# Interface mutations in a minibinder against a Fictibacillus post-transcriptional regulator

The surface covered by the binder on this Fictibacillus post-transcriptional regulator was mostly helical, with nonpolar side chains lying among polar and charged ones. A 94-residue minibinder faced it with three strands and their adjoining loops.

Target sequence: MNATSFEELQDQVEPALKSKTEEFHFLGYESVTSEEIWDCVIQKAQKKKVEVRLHVLVGLILNLSLTDFMNWLTLEAYKRDVK

Starting binder sequence: NDEEKDKNVIFFFTATLNEKGDKFLIRILLVKEDGVVLLGTYPLPKNPSSISREEVLEQMKDAIRKAAKEYGISDKLRDEALKEAEDLLDEILN

Co-folded model of the target and the binder:
Amino acid sequence: MNATSFEELQDQVEPALKSKTEEFHFLGYESVTSEEIWDCVIQKAQKKKVEVRLHVLVGLILNLSLTDFMNWLTLEAYKRDVK
Amino acid sequence: NDEEKDKNVIFFFTATLNEKGDKFLIRILLVKEDGVVLLGTYPLPKNPSSISREEVLEQMKDAIRKAAKEYGISDKLRDEALKEAEDLLDEILN
């Protein structure tokens, strides 16, 4: 199998992550970081058992809605507060 | 010989209103097997003149054509991206 690690894919999709981060900033959420977006995207990719290909990840990044991302952030914060 | 390798090459378009709701920010990205390239960023007022609309569309098309030449993208994929640029502006502008 020639699956590329998520770390290597993160570097390759950096322009897409930066673009999405700036998109969320333009929508008024300036505290959002590219690391948070990346964490959300790789979690979604793992849950869907999506083949780890560059263009698939870019699609997940660029199609990520603010609503889905904010819901994910809320759930992540809740997980830290609940054992 | 590289034009036959565009199976995993995709143009992505995004259009986002800014925080104040008076300008679109349009971006075109090219996804290749080895990485992602930002082809251009195009601010456009929400209610542009017909001249401003056509100028932005021409800039978007020029970037697509330039990328197709530079990266060996097929005429079919290039033409699909050119149409997508037109369709995007029609969709986001009333």
């Amino acid at each position: 199998m020639n699956a590329t690690s998520f770390e290597e894919l993160q570097d390759q999709v950096e322009p897409a992550l930066k673009s999405k981060t700036e998109e969320f900033h333009f929508l008024g959420y300036e505290s959002v970081t590219s690391e948070e977006i990346w964490d959300c995207v790789i979690q979604k990719a793992q849950k869907k058992k999506v083949e780890v290909r560059l263009h698939v990840l870019v699609g997940l990044i660029l199609n990520l809605s603010l609503t889905d991302f904010m819901n994910w952030l809320t759930l992540e914060a809740y997980k830290r507060d609940v054992k | 010989n590289d034009e036959e390798k565009d199976k995993n090459v995709i143009f992505f378009f995004t259009a986002t209103l800014n925080e104040k709701g008076d300008k679109f920010l349009i971006r075109i990205l090219l996804v290749k097997e080895d990485g992602v390239v930002l082809l251009g960023t195009y601010p456009l007022p929400k209610n542009p003149s017909s001249i401003s609309r056509e100028e932005v569309l021409e800039q978007m098309k020029d970037a697509i054509r330039k990328a197709a030449k530079e990266y060996g993208i097929s005429d079919k994929l290039r033409d699909e991206a050119l149409k997508e640029a037109e369709d995007l502006l029609d969709e986001i502008l009333n």

All structures and binding outcomes described here were computed, and none was measured. At each step, a script mutated the parent sequence, meaning the best design found up to that point.

## The strands and the surface around target Phe26

Step 1 put glutamate in place of Gly35, in the binder's third strand, and the variant was predicted to bind far more tightly than the starting design. Both residues only grazed target Gln12 and Leu54, so the contacts did not explain the gain. Replacing a flexible glycine may have steadied the strand. The mutation was carried forward.

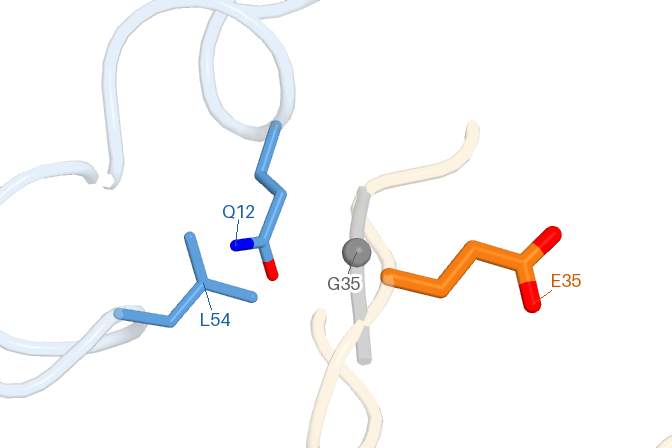
Glutamate (orange) in place of binder Gly35 (gray), with target Gln12 and Leu54 (blue). In every panel, a dashed line is a polar contact in that particular model; the text goes by what most predictions agree on, which may be fewer bonds.

Step 2 tested threonine in place of Arg27, in the second strand. Predicted affinity rose relative to the parent sequence, and the mutation was kept. Arginine had formed a salt bridge with target Glu22 and a hydrogen bond to the backbone of target Ser19, whereas threonine scarcely reached Ser19. Binder Leu29, however, gained packing against target Pro15. That contact and threonine's preference for strands may have outweighed the polar losses.

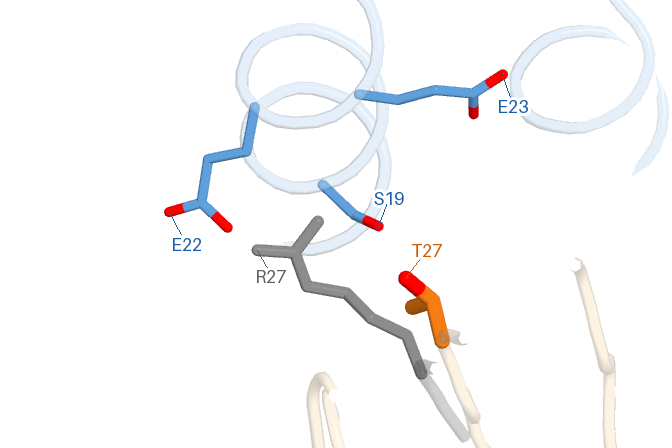
Threonine in place of binder Arg27, with target Ser19, Glu22 and Glu23.

With tryptophan in place of loop residue Asn18, step 3 gave a far inferior predicted binder and was discarded. Asparagine had rested against target Phe26, and tryptophan reached Leu27 as well, but binder Val31 lost its packing against target His55. The bulky ring may have altered the loop and shifted the sheet.

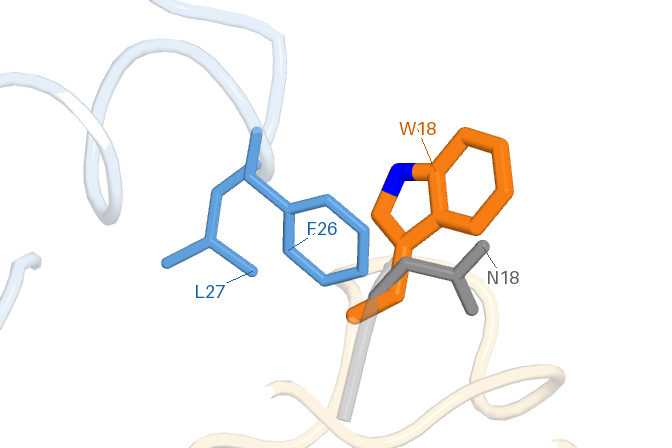
Tryptophan in place of binder Asn18, with target Phe26 and Leu27.

Step 4 placed phenylalanine in place of Pro43, in the third strand. This variant was modelled as binding more tightly and became the parent sequence. Proline had made no lasting target contact, while phenylalanine lay against target Phe26. Binder Asn8 also gained a hydrogen bond to target Arg53, and binder Leu25 met target Glu23. Aromatic packing probably helped, as may the removal of a proline from a strand.

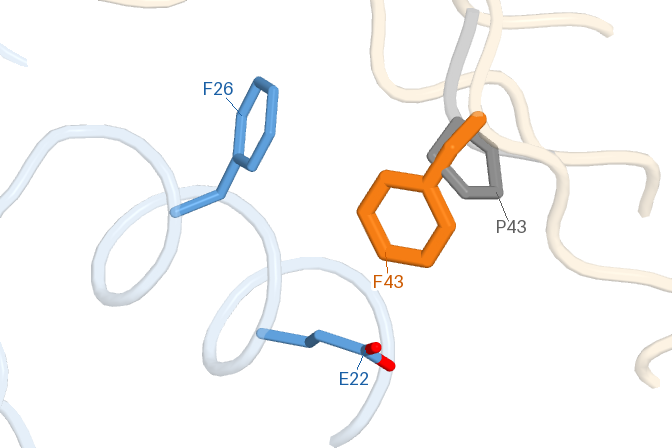
Phenylalanine in place of binder Pro43, with target Glu22 and Phe26.

In step 5, glutamate in place of Lys23, in the second strand, left predicted affinity about the same and was not kept. Both side chains leaned on target Phe26, suggesting that their charge mattered little beside this uncharged ring.

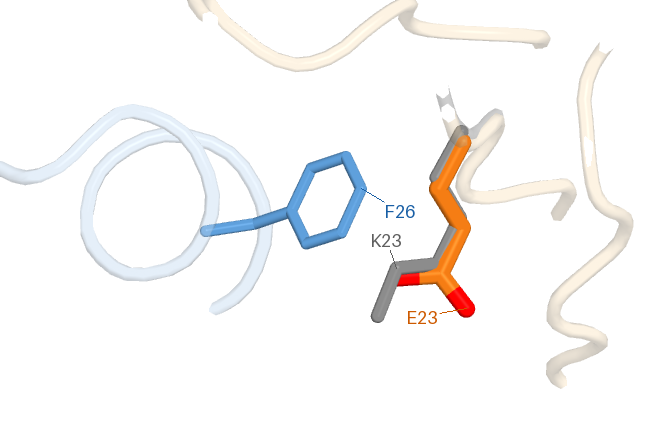
Glutamate in place of binder Lys23, with target Phe26.

## The sheet face and its flanking loops

With glutamate in place of Val36, in the third strand, the step 6 binder was predicted to be far inferior and was dropped. Valine had sat against target Pro15, Leu54 and Val58. The variant could not be placed reliably on the target, so its contacts were unknown. Burying a carboxylate among these nonpolar residues would probably have been costly.

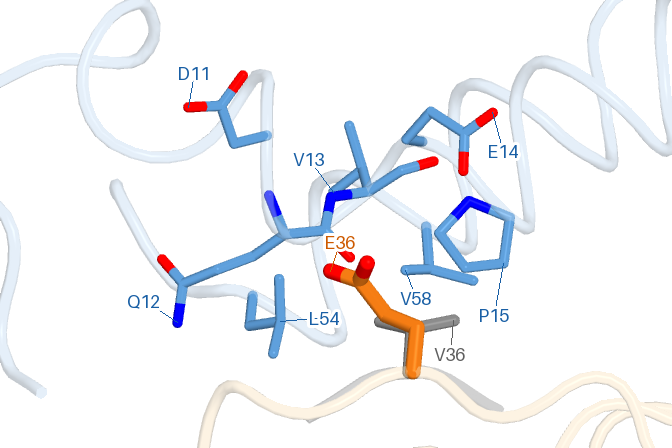
Glutamate in place of binder Val36, overlaid on the earlier design's pose, with target residues including Pro15, Leu54 and Val58.

Step 7 combined proline in place of Glu19, arginine in place of Thr27, arginine in place of Lys32 and lysine in place of Glu84. The variant was predicted to bind more tightly, and all four mutations were carried forward. In the loop, Pro19 settled against target Leu27, which glutamate had only brushed. The restored Arg27 formed hydrogen bonds with target Ser19 and a salt bridge with target Glu22. Arg32, in the second strand, just reached target Leu54, while position 84, in the third helix, remained clear of the target.

Binder Leu25, Leu29 and Asp34 lost packing against target Glu23, Pro15 and Met1, respectively. Proline's nonpolar contact and arginine's polar bonds may have more than compensated, but no single mutation could be credited.

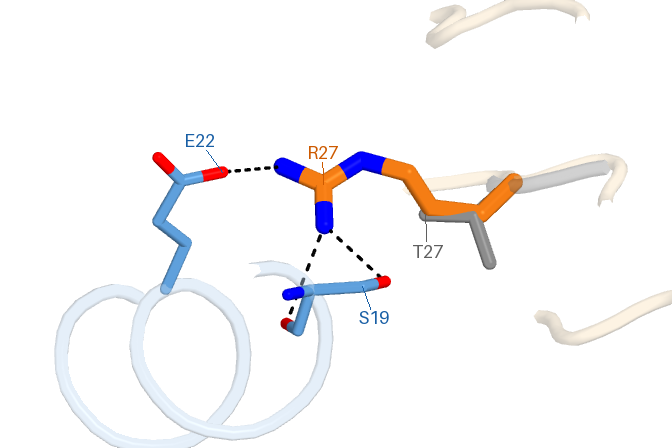
Arginine in place of binder Thr27, with target Ser19 and Glu22.

Step 8 tested lysine in place of Val36. Predicted affinity fell sharply, and valine was retained. Where valine had fitted against target Pro15, Leu54 and Val58, lysine yielded no dependable binding arrangement. The similar result with either charge suggested that this patch needed a nonpolar partner.

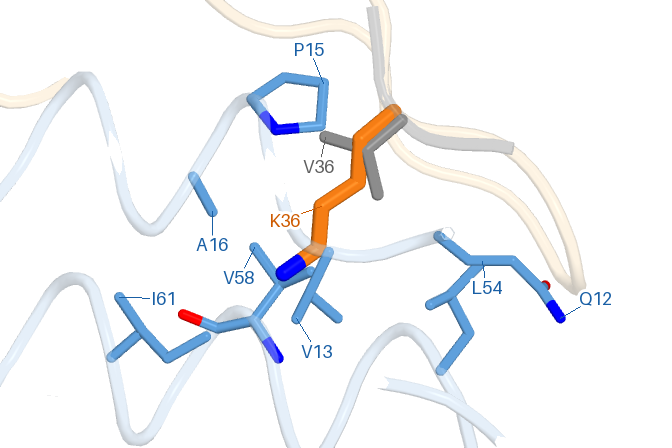
Lysine in place of binder Val36, overlaid on the earlier design's pose, with target residues including Pro15, Leu54 and Val58.

With tyrosine in place of Leu17, in the first strand, step 9 gave a roughly equivalent predicted binder and was not adopted. Either residue only skimmed target Phe26 and Leu27. Binder Asn18 gained a hydrogen bond to the Phe26 backbone and binder Lys23 packed against that residue, while binder Pro19 lost its Leu27 packing. These shifts may have offset one another.

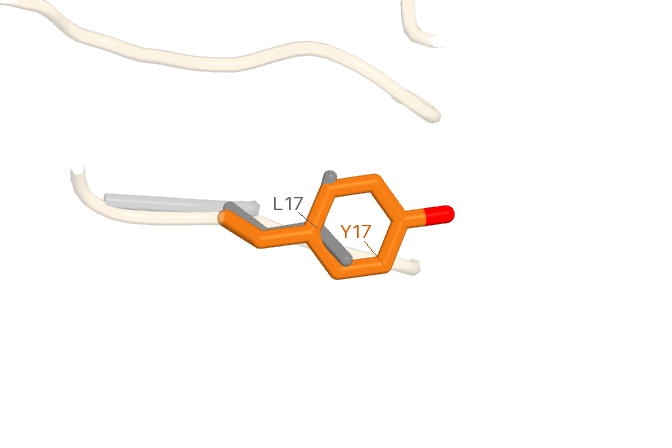
Tyrosine in place of binder Leu17, with no target residue near enough to be drawn.

Step 10 put leucine in place of Val31, in the second strand. The variant was predicted to bind far more weakly and was discarded. Valine had engaged target Leu54, His55 and Val58, and leucine lost the Val58 contact. The hydrogen bond from binder Asn8 to target Arg53 and the packing of binder Phe12 against target Gly59 also disappeared. Although still nonpolar, the longer side chain may have kept the sheet from seating closely.

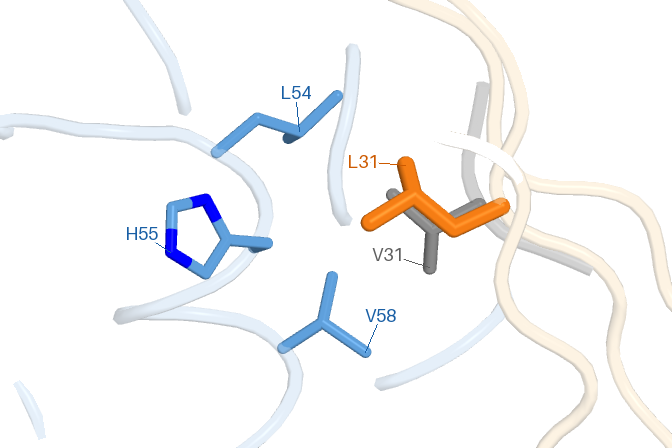
Leucine in place of binder Val31, with target Leu54, His55 and Val58.

## The first strand and its neighbouring loops

Step 11 introduced valine in place of Ile10, lysine in place of Pro19, aspartate in place of Glu33 and glutamate in place of Lys66. Computed affinity was lowered, and none was kept. In the first strand, Val10 preserved isoleucine's contact with target His55. Lys19 exchanged proline's packing against target Leu27 for a hydrogen bond between its backbone and that of target Phe26, against which binder Lys23 now also rested. Loop residue Asp33 lost a faint contact with target Met1, and position 66, in the second helix, stayed off the interface. Loss of the rigid proline was a plausible cause, but was not isolated.

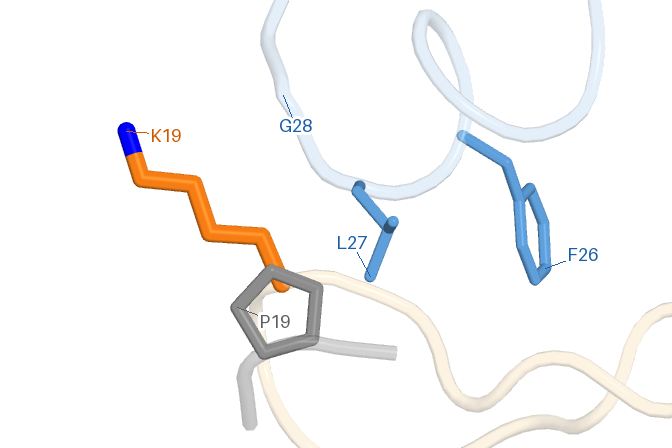
Lysine in place of binder Pro19, with target Phe26, Leu27 and Gly28.

With lysine in place of Asn8, asparagine in place of Thr16, isoleucine in place of Leu17 and methionine in place of Phe43, the step 12 binder was expected to be inferior and was set aside. Loop residue Lys8 lost the hydrogen bond to target Arg53, which carries the same charge as lysine. In the first strand, Asn16 kept threonine's hydrogen bond to target Glu23 but no longer packed against target Leu27, perhaps for lack of a methyl group. Ile17 remained marginal, and Met43 still met target Phe26. The individual effects could not be separated.

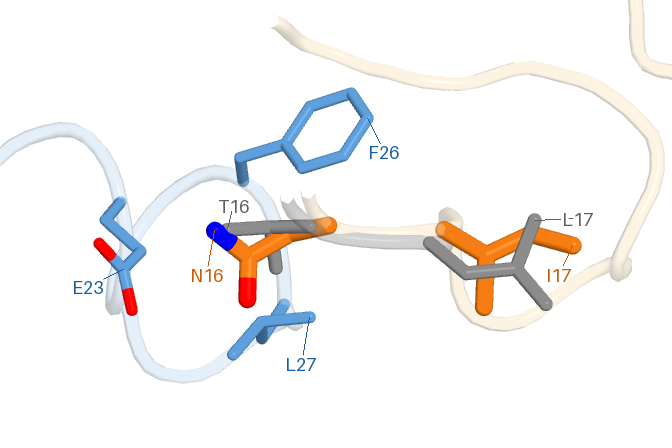
Asparagine in place of binder Thr16 and isoleucine in place of binder Leu17, with target Glu23, Phe26 and Leu27.

Step 13 put glutamine in place of Asn8, and the variant was predicted to bind about as tightly as the parent sequence, which was retained. The longer amide preserved the hydrogen bond to target Arg53, suggesting some tolerance for length in this loop.

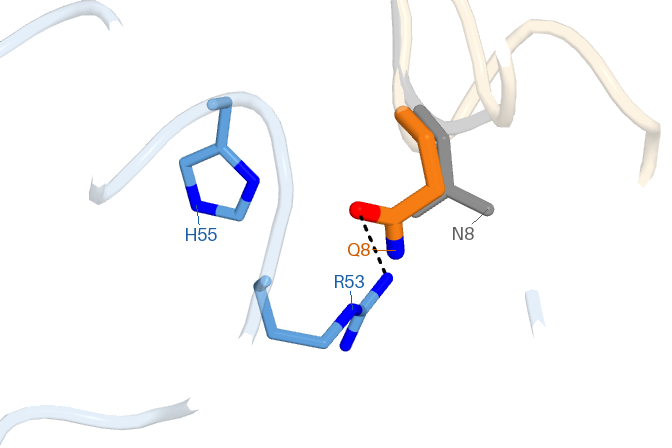
Glutamine in place of binder Asn8, with target Arg53 and His55.

In step 14, threonine in place of Asn18 greatly lowered predicted affinity and was rejected. Both residues lay against target Phe26, so the contacts offered no explanation. Since small threonine and large tryptophan both fared poorly, the loop may have depended on a backbone shape that asparagine adopts more readily.

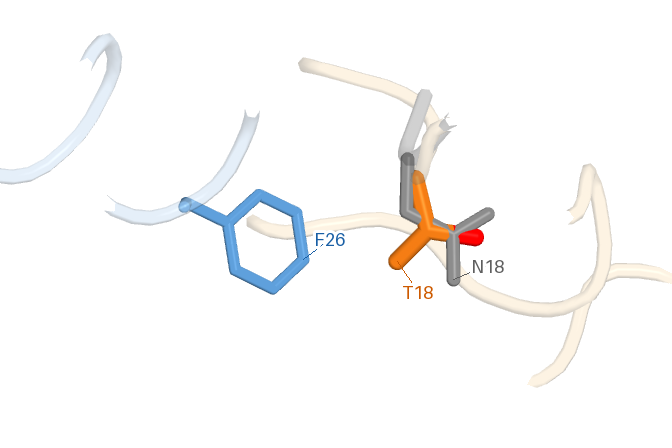
Threonine in place of binder Asn18, with target Phe26.

## The second strand and the periphery

With phenylalanine in place of Val31, step 15 produced a far inferior predicted binder, and valine stayed. Like leucine, the ring retained target Leu54 and His55 but lost Val58. Binder Asn8 again lost its bond to target Arg53, and binder Val36 lost its packing against Leu54. This supported the inference that the site had little room beyond valine.

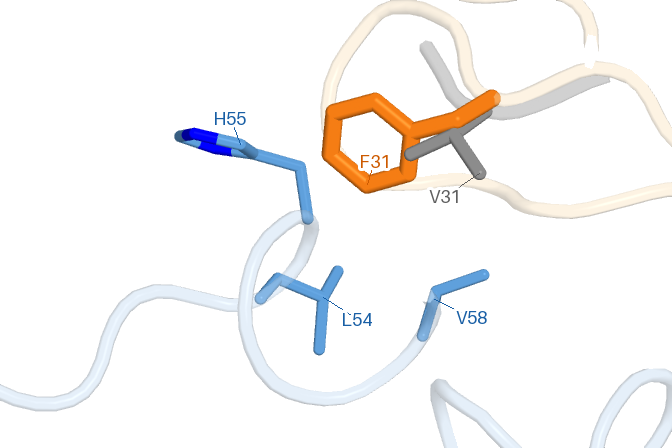
Phenylalanine in place of binder Val31, with target Leu54, His55 and Val58.

Step 16 put valine in place of loop residue Ile73. The variant was modelled as binding about equally well and was not adopted. Neither side chain made sustained contact with the target, consistent with a conservative mutation outside the interface.

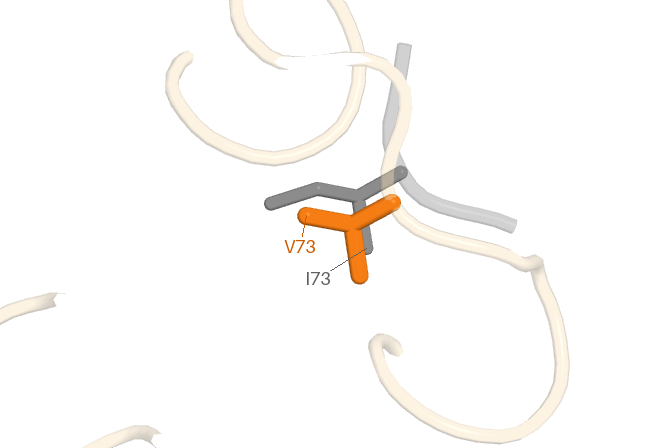
Valine in place of binder Ile73, with no target residue near enough to be drawn.

Step 17 combined aspartate in place of Asn8, lysine in place of Pro19, lysine in place of Arg27 and glutamate in place of Asp34. Predicted affinity decreased, and the set was dropped. Asp8 replaced the hydrogen bond to target Arg53 with a salt bridge. Lys27 kept the salt bridge to target Glu22 but packed against target Ser19 without arginine's hydrogen bonds. Lys19 again traded target Leu27 for a backbone bond with target Phe26, and loop position 34 remained peripheral. Binder Lys23 gained packing against Phe26, while binder Thr16 lost its hydrogen bond to target Glu23. The losses apparently outweighed the new salt bridge, although no mutation could be blamed alone.

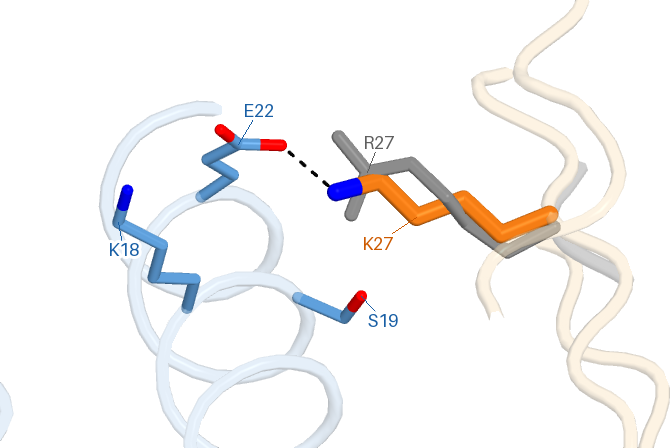
Lysine in place of binder Arg27, with target Lys18, Ser19 and Glu22.

With methionine in place of Lys23, the step 18 binder was predicted to be about equivalent and was not kept. Both side chains only brushed target Phe26. Together with the glutamate result, this suggested a tolerant position at the rim.

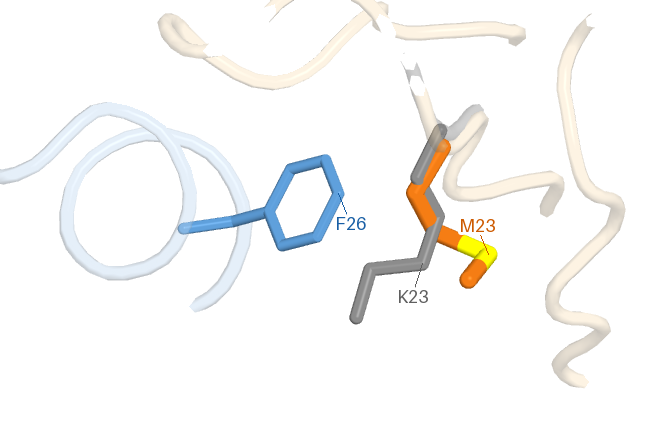
Methionine in place of binder Lys23, with target Phe26.

## The interface as a whole

The best design emerged at step 7 and differed from the start by Pro19, Arg32, Glu35, Phe43 and Lys84. It was predicted to bind far more tightly than the starting design, and its interface was modelled with confidence.

Final binder sequence: NDEEKDKNVIFFFTATLNPKGDKFLIRILLVREDEVVLLGTYFLPKNPSSISREEVLEQMKDAIRKAAKEYGISDKLRDEALKKAEDLLDEILN

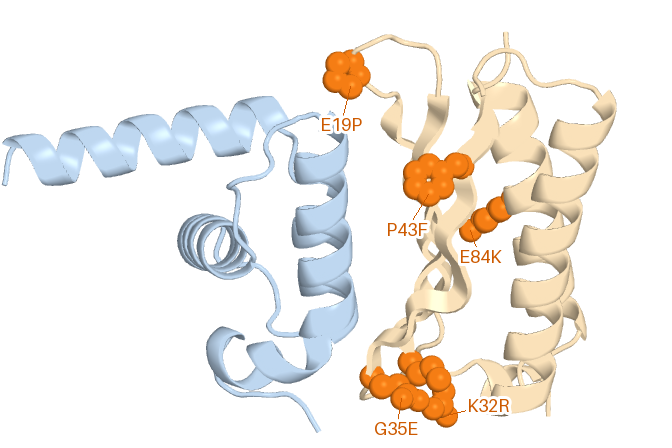
The whole final complex, with the target in pale blue, the binder in pale orange and side chains that differ from the start as orange spheres.

The predictions favored a closely fitting nonpolar sheet face over target Pro15, Leu54, His55 and Val58. Binder Val31 and Val36 carried this region, flanked by Ile10, Phe12 and Leu29. Around target Phe26 and Leu27, they favored asparagine at binder position 18 and phenylalanine over proline at 43, accompanied by Thr16, Pro19 and Leu25. Glutamate was strongly preferred to glycine at binder position 35 despite little contact.

Polar links came from an amide at binder position 8 to target Arg53, from Thr16 to target Glu23, and from Arg27 to target Ser19 and Glu22, although threonine did better at 27 in the only isolated comparison. Binder positions 17, 23 and 73 tolerated the single mutations tried. The predictions argued most strongly against a charge at position 36, a side chain larger than valine at 31, and replacement of Asn18.